The target is the uridine diphosphate glucose pyrophosphatase NUDT14 from Ixodidae.

Target sequence: MWEFMESHDSVSAVIHNTTRDVLVFVRQFRPAVYYSQIPARELASGAPIDTRKHPGNLGVTLELCAGILDNKKLTSAETMREEILEECGYDVPLANIQRVTSARAGTIEGAMEELFFAEVTDDMKKTAGGGLEEQGEMIDVVELTRAEAKKVLFDDHIMKPAVLLFGVTWFLEVKSKQQKGFNNV

Starting minibinder sequence: SEFDDLYRLFEEFLRRSAEKNGGPISFEEFVDIFIEAFNVVRRDYYEEAKDRGKDPKDPDLRQEFFELFQQLYVEFQKFYREHFLRRRR

Predicted structure:
Amino acid sequence: MWEFMESHDSVSAVIHNTTRDVLVFVRQFRPAVYYSQIPARELASGAPIDTRKHPGNLGVTLELCAGILDNKKLTSAETMREEILEECGYDVPLANIQRVTSARAGTIEGAMEELFFAEVTDDMKKTAGGGLEEQGEMIDVVELTRAEAKKVLFDDHIMKPAVLLFGVTWFLEVKSKQQKGFNNV
Amino acid sequence: SEFDDLYRLFEEFLRRSAEKNGGPISFEEFVDIFIEAFNVVRRDYYEEAKDRGKDPKDPDLRQEFFELFQQLYVEFQKFYREHFLRRRR
Repeated sequence: MWEFMESHDSVSAVIHNTTRDVLVFVRQFRPAVYYSQIPARELASGAPIDTRKHPGNLGVTLELCAGILDNKKLTSAETMREEILEECGYDVPLANIQRVTSARAGTIEGAMEELFFAEVTDDMKKTAGGGLEEQGEMIDVVELTRAEAKKVLFDDHIMKPAVLLFGVTWFLEVKSKQQKGFNNV
Repeated sequence: SEFDDLYRLFEEFLRRSAEKNGGPISFEEFVDIFIEAFNVVRRDYYEEAKDRGKDPKDPDLRQEFFELFQQLYVEFQKFYREHFLRRRR
């Protein structure tokens, strides 16, 4: 008997490593993204999907570190902290996590997505993060410079969700400008 | 049980790739291995549907495979972490 998880509210974070001034992302395989790109006639034929013609990386997305809100004993910020440790390997203090905004995950289901910002340092790195045998999910941790992240915003060959587009733009145009300050001496 | 057959399939595909590489399976290989294992599951289901006289091109059947594809990826990741990597230790 197979179960499919119901849609839930979720958290995600823009993660800035201040030691090396990079943004931290994850890559995951999203079966729906992959499957939707295979021509319907090839799926109906009964023939095997040819991974040379349709490599699995067509379903790989660049994402913010994220998780579902499935533990009623945790706040959304506490859930975000746990996901950052599990997926990216950083034991980040709650004080370094701030809420940025929220949005609906689409106009049909109405699930709430909360966006956070987390500042991490290399000292906080406790594990390699996702894709490790202890984690249970196959997640690839990716670091991008500000310039690389900016290029990602408009590169249609990189599959990415809308929350990543907003989060990176917010970091580059809002957070970074606040940190430099109009009131800076 | 049906999970036993599925897990044997997963193990065969993963082990074959690990032996070919002489080392760990890359993220990209992990994903391609899953799709190849899914091809076996899909083929068997299509053959069974034809034996029962069902139309393999039925849109409802294709939706069932879409859902199965997603569910099997969850199981593939679980198998990899809990069984495949444990045996290599």

All structures and binding changes described here are computational predictions, not experimental observations.

The first variant carries F27M. In the starting design, which serves as the initial reference, F27 in binder helix 2 rests against target R27, Q28, V60, M138 and D140. Put simply, the binder is predicted to hold the target about as tightly as before. Methionine keeps V60, M138 and D140, gives up R27 and Q28, and reaches I139. A flexible nonpolar chain can apparently stand in for the ring.

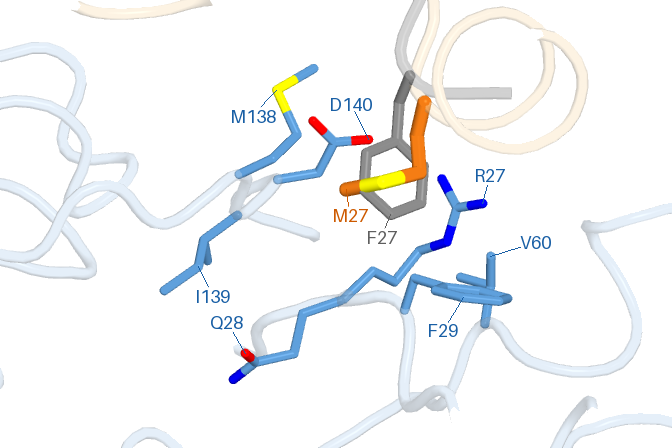
F27M is shown with target R27, Q28, V60, M138, I139 and D140, with the old side chain in gray, the new one in orange and target residues in blue. Throughout, dashed lines are the polar contacts of just the one model drawn; the description keeps to bonds found in a majority of the models.

R81K changes a helix 3 residue that lies against target G136. Predicted engagement of the target is essentially unchanged. Lysine keeps G136 and also touches E133, suggesting that either long, positive side chain suits this acidic target loop.

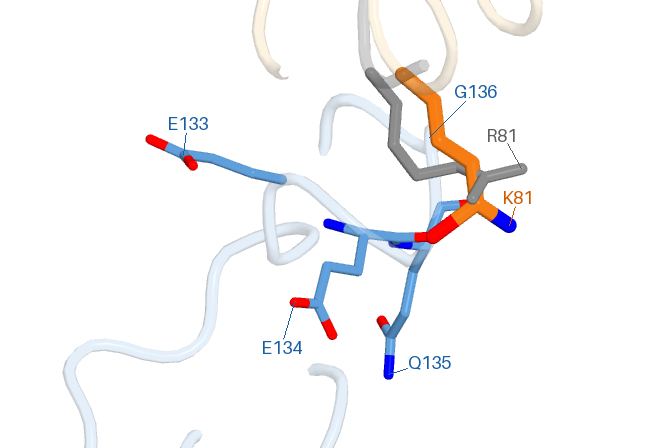
R81K is shown with target E133, E134, Q135 and G136.

I35L alters a helix 2 side chain that contacts target Y34, I49 and T51. In the predictions, this variant matches the reference. Leucine retains Y34 and T51 but loses I49, and binder D32 loses its hydrogen bond to the target G56 backbone. Similar size and hydrophobicity may be enough here despite these losses.

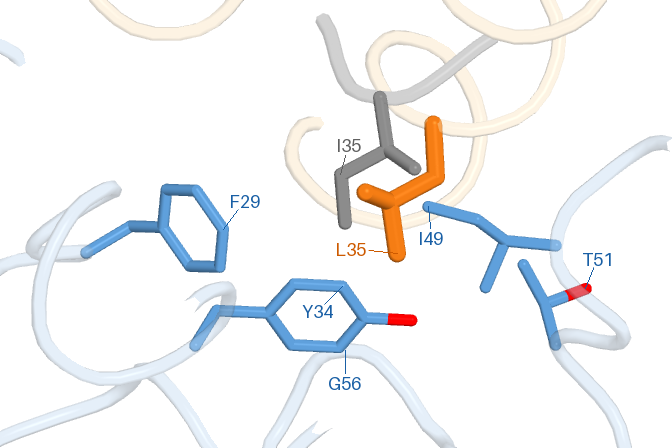
I35L is shown with target F29, Y34, I49, T51 and G56.

F69L replaces a helix 3 ring that sits against target F29, P31, Y34 and Y35. If the binder acquires this change, the complex is expected to be less stable. Leucine reaches only P31 and Y35, and binder I35 parts from target I49. The smaller side chain probably cannot fill this largely aromatic patch as phenylalanine does.

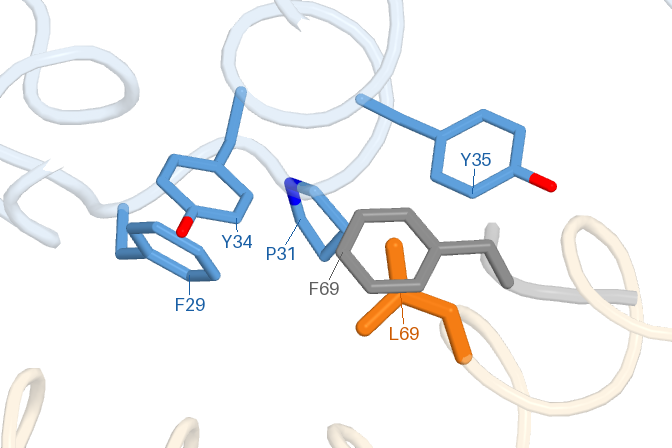
F69L is shown with target F29, P31, Y34 and Y35.

F27W enlarges the binder ring that contacts target R27, Q28, V60, M138 and D140. The change is predicted to loosen the binder's hold. Tryptophan trades R27 and D140 for F29 and hydrogen-bonds to the M138 backbone. Meanwhile, binder Q77 loses its own bond to that backbone, and binder R81 leaves target G136. The double ring may be too bulky to fit without disturbing its neighbors.

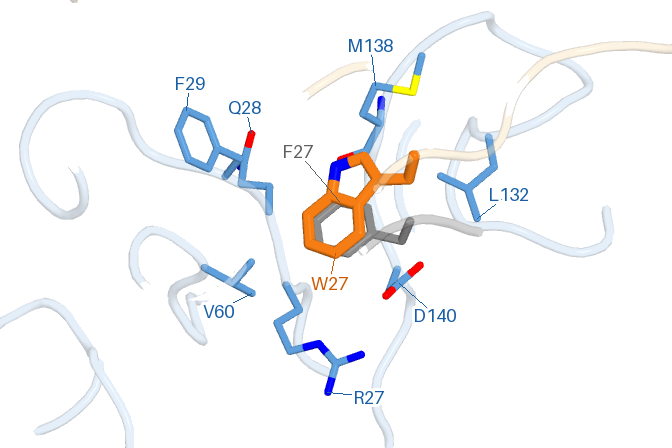
F27W is shown with target R27, Q28, F29, V60, M138 and D140.

V31A trims a helix 2 residue that touches target F29 and G56. Modelled engagement of the target weakens. Alanine keeps both partners, and contacts appear elsewhere with target T51, A40 and G136, but binder Q77 loses its hydrogen bond to the target M138 backbone. The contacts do not clearly explain the result, though alanine plausibly buries less nonpolar surface than valine.

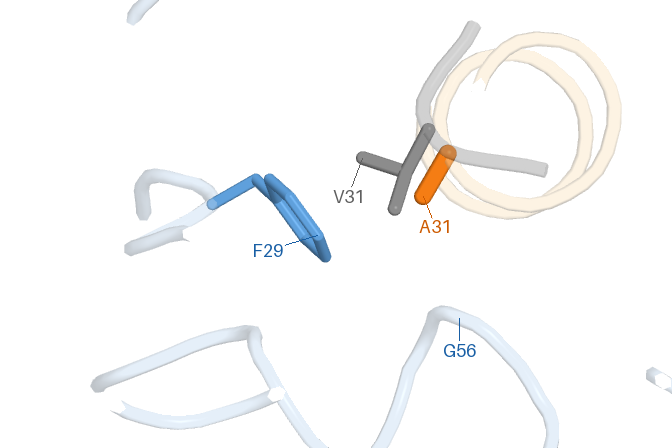
V31A is shown with target F29 and G56.

E28D shortens the acidic helix 2 side chain that forms a salt bridge with target R27. This variant is predicted to outperform the reference, and it becomes the new reference. Aspartate keeps the salt bridge, while binder R81 gains hydrogen bonds to the backbone of target G130 and G131 and a contact with M138. The shorter chain may hold the charge pair with less freedom of motion, or let helix 3 settle closer to the target.

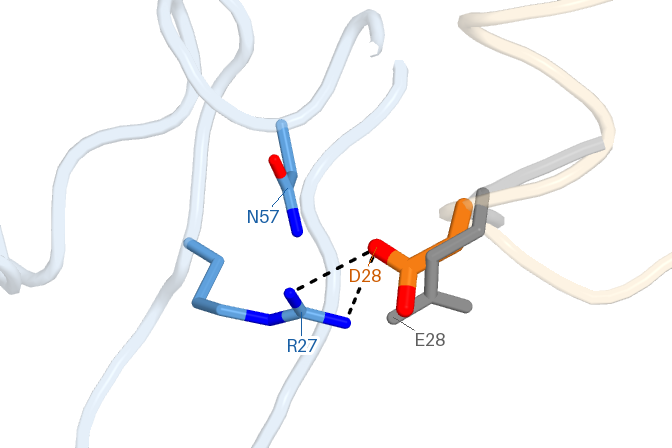
E28D is shown with target R27 and N57.

F69Y, made with E28D in place, adds a hydroxyl to the binder ring that contacts target F29, P31, Y34 and Y35. With this change, the complex is expected to be far less stable. Tyrosine keeps only P31 and Y35. Binder I35 picks up target F29, but binder F38 loses target I49. The hydroxyl probably finds neither room nor a partner, and together with F69L this suggests a site closely fitted to phenylalanine.

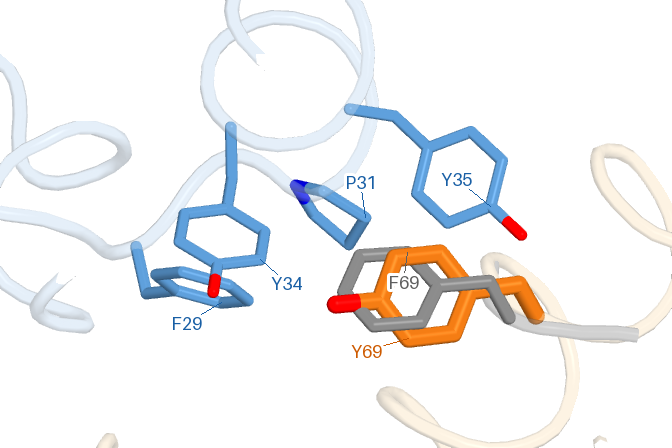
F69Y is shown with target F29, P31, Y34 and Y35.

E36D shortens a helix 2 residue that hydrogen-bonds to target T51. The binder is predicted to stick about as well as before. Aspartate only grazes T51, so the hydrogen bond seems to contribute little, perhaps because water can satisfy the same groups.

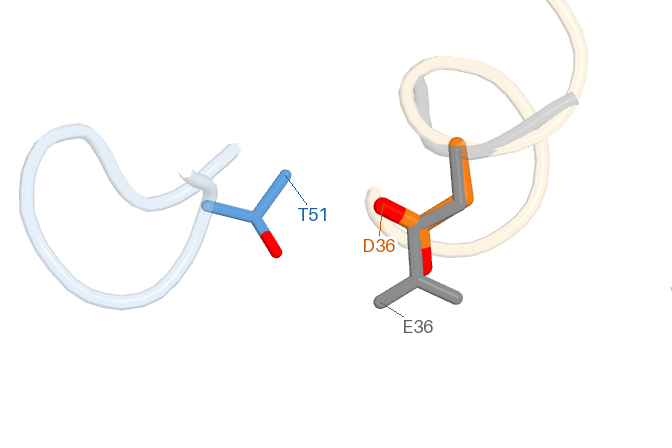
E36D is shown with target T51.

F27Y adds a hydroxyl to the binder ring lying against target R27, Q28, V60, M138 and D140. Computed engagement stays about level. Tyrosine exchanges R27 for I139 and hydrogen-bonds to the backbone of target F29 and M138. Unlike at binder position 69, the hydroxyl finds partners, which may just repay the cost of removing it from water.

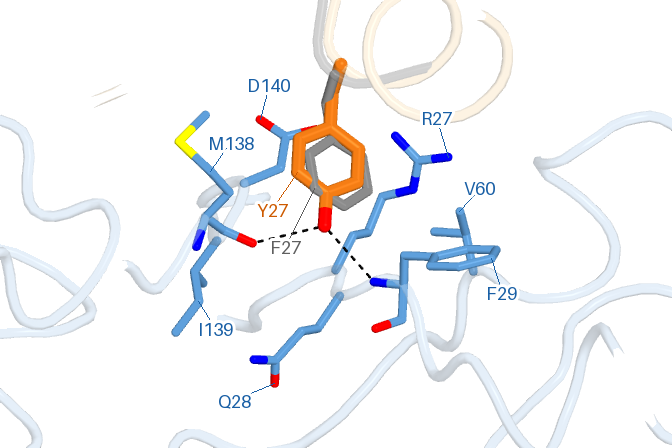
F27Y is shown with target R27, Q28, F29, V60, M138, I139 and D140.

F38A removes a helix 2 ring that, in the reference, touches target Y35 and I49. The variant is predicted to surpass the reference and takes its place, so E28D and F38A are both carried forward. Alanine makes no lasting contact with the target. Binder I35 gains target F29, and binder Y46 gains S45 and a hydrogen bond to the L43 backbone. Binder F69, Y80 and R81 lose their links to target F29, M138 and G130, respectively. Removing the ring may let helix 2 seat more comfortably, although this mixed exchange leaves the cause uncertain.

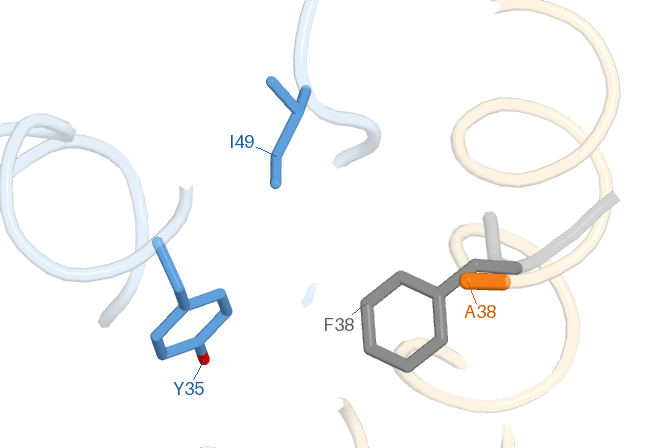
F38A is shown with target Y35 and I49.

F65G removes a helix 3 side chain that leans on target Y35. Assuming this change, the modelled complex is about as stable as the reference. Glycine hardly reaches Y35, but binder R42 now hydrogen-bonds to it, and binder F69 and Y80 regain target F29 and M138. Binder I35 loses target F29, while binder Y46 and R62 lose their links to target L43. These gains and losses may roughly cancel.

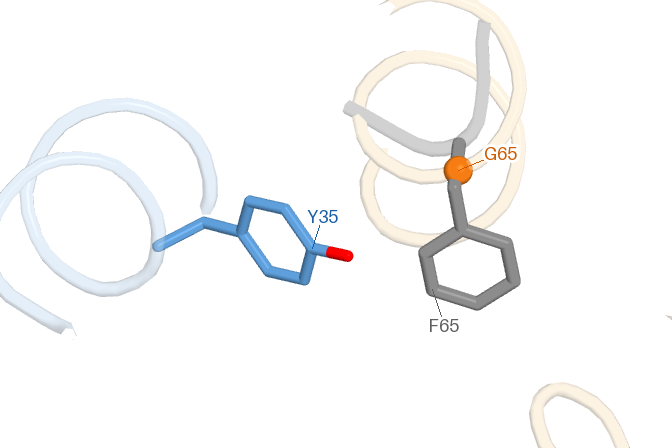
F65G is shown with target Y35.

K57A changes a binder loop residue that only brushes target A44. Put simply, the predicted grip is much the same. Alanine is equally peripheral, so neither the charge nor the length of lysine appears important here.

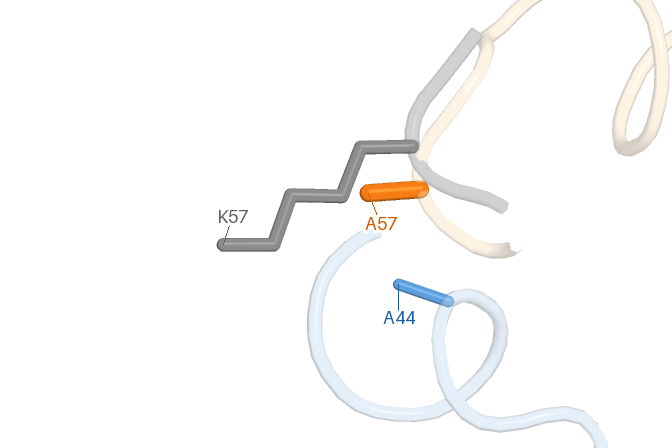
K57A is shown with target A44.

Y73I replaces a helix 3 ring that lies against target F29 and P31. Predicted engagement falls sharply. Isoleucine keeps only P31, and the binder shifts on the target. Binder F30, I35 and E36 lose target M138, F29 and T51, respectively, while binder F34, R42 and F76 find new contacts with P31, I49 and M138. The ring probably helps fix the binder's orientation in a way that a short, branched side chain cannot.

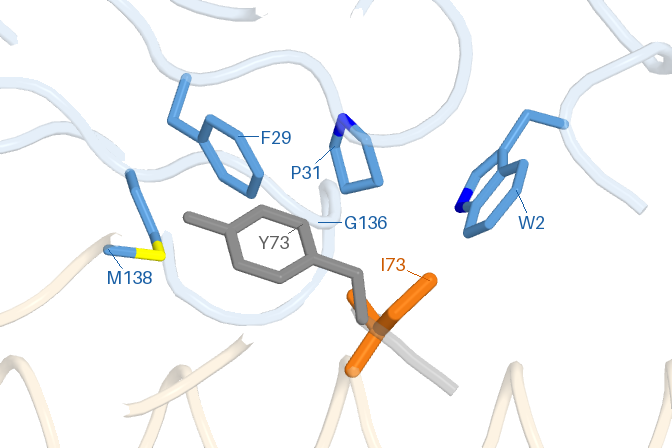
Y73I is shown with target W2, F29, P31, G136 and M138.

P56L alters another binder loop residue at the fringe of target A44. Its predicted performance is on a par with the reference. Leucine also makes only glancing contact, and binder Y46 loses target S45 at no evident cost. This position seems to lie too far out to matter much.

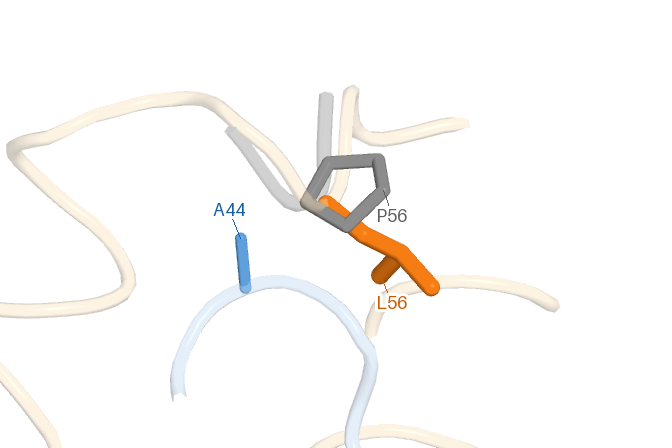
P56L is shown with target A44.

Q77R changes a helix 3 residue that contacts target E137 and M138 and hydrogen-bonds to the M138 backbone. If the binder takes on this change, the complex is expected to be less stable. Arginine keeps only the side-on contact with M138, and binder R81 loses target Q135 and its hydrogen bond to the G136 backbone. Although the target loop is acidic, glutamine's compact amide apparently suits it better than a longer, charged group that may crowd R81.

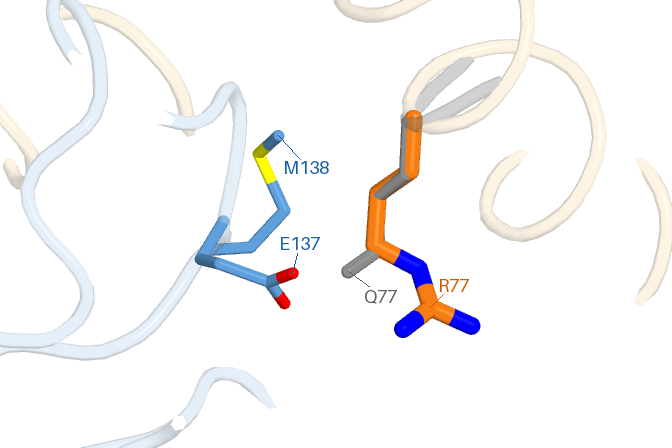
Q77R is shown with target E137 and M138.

The best design overall is E28D/F38A. It is predicted to bind better than the starting design, and its interface is modelled with confidence.

Final binder sequence: SEFDDLYRLFEEFLRRSAEKNGGPISFDEFVDIFIEAANVVRRDYYEEAKDRGKDPKDPDLRQEFFELFQQLYVEFQKFYREHFLRRRR

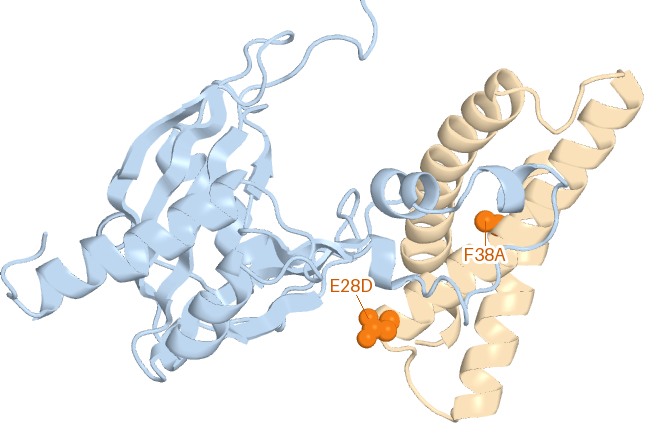
The whole final complex is shown with the target in pale blue, the binder in pale orange and the side chains that differ from the start as orange spheres.

For this target, the predictions favor a binder whose helices 2 and 3 cover the nonpolar surface formed by target F29, P31, Y34 and Y35. Binder F69 and Y73 are the most sensitive positions tested, with phenylalanine preferred to both leucine and tyrosine at 69, and the ring preferred to isoleucine at 73. Nearby, binder position 31 favors valine over alanine, and position 35 accepts isoleucine or leucine. Position 27, against target V60 and M138, takes phenylalanine, tyrosine or methionine, while tryptophan is best avoided. At position 38, alanine does better than phenylalanine even though it gives up direct contact.

Among the polar contacts, the predictions favor aspartate at binder position 28 opposite target R27, glutamine rather than arginine at 77 for the target M138 backbone, and arginine or lysine at 81 beside the acidic loop around target E133. Binder D32, N39, R42 and Y46 also hydrogen-bond to the target backbone, but they remain untested, as do F30, F34 and F66. Binder positions 36, 56, 57 and 65 tolerate the changes tried. The main things to avoid, by these predictions, are lost nonpolar bulk at 31, 69 and 73, a hydroxyl at 69, and larger side chains that disturb the contacts around target G136 and M138.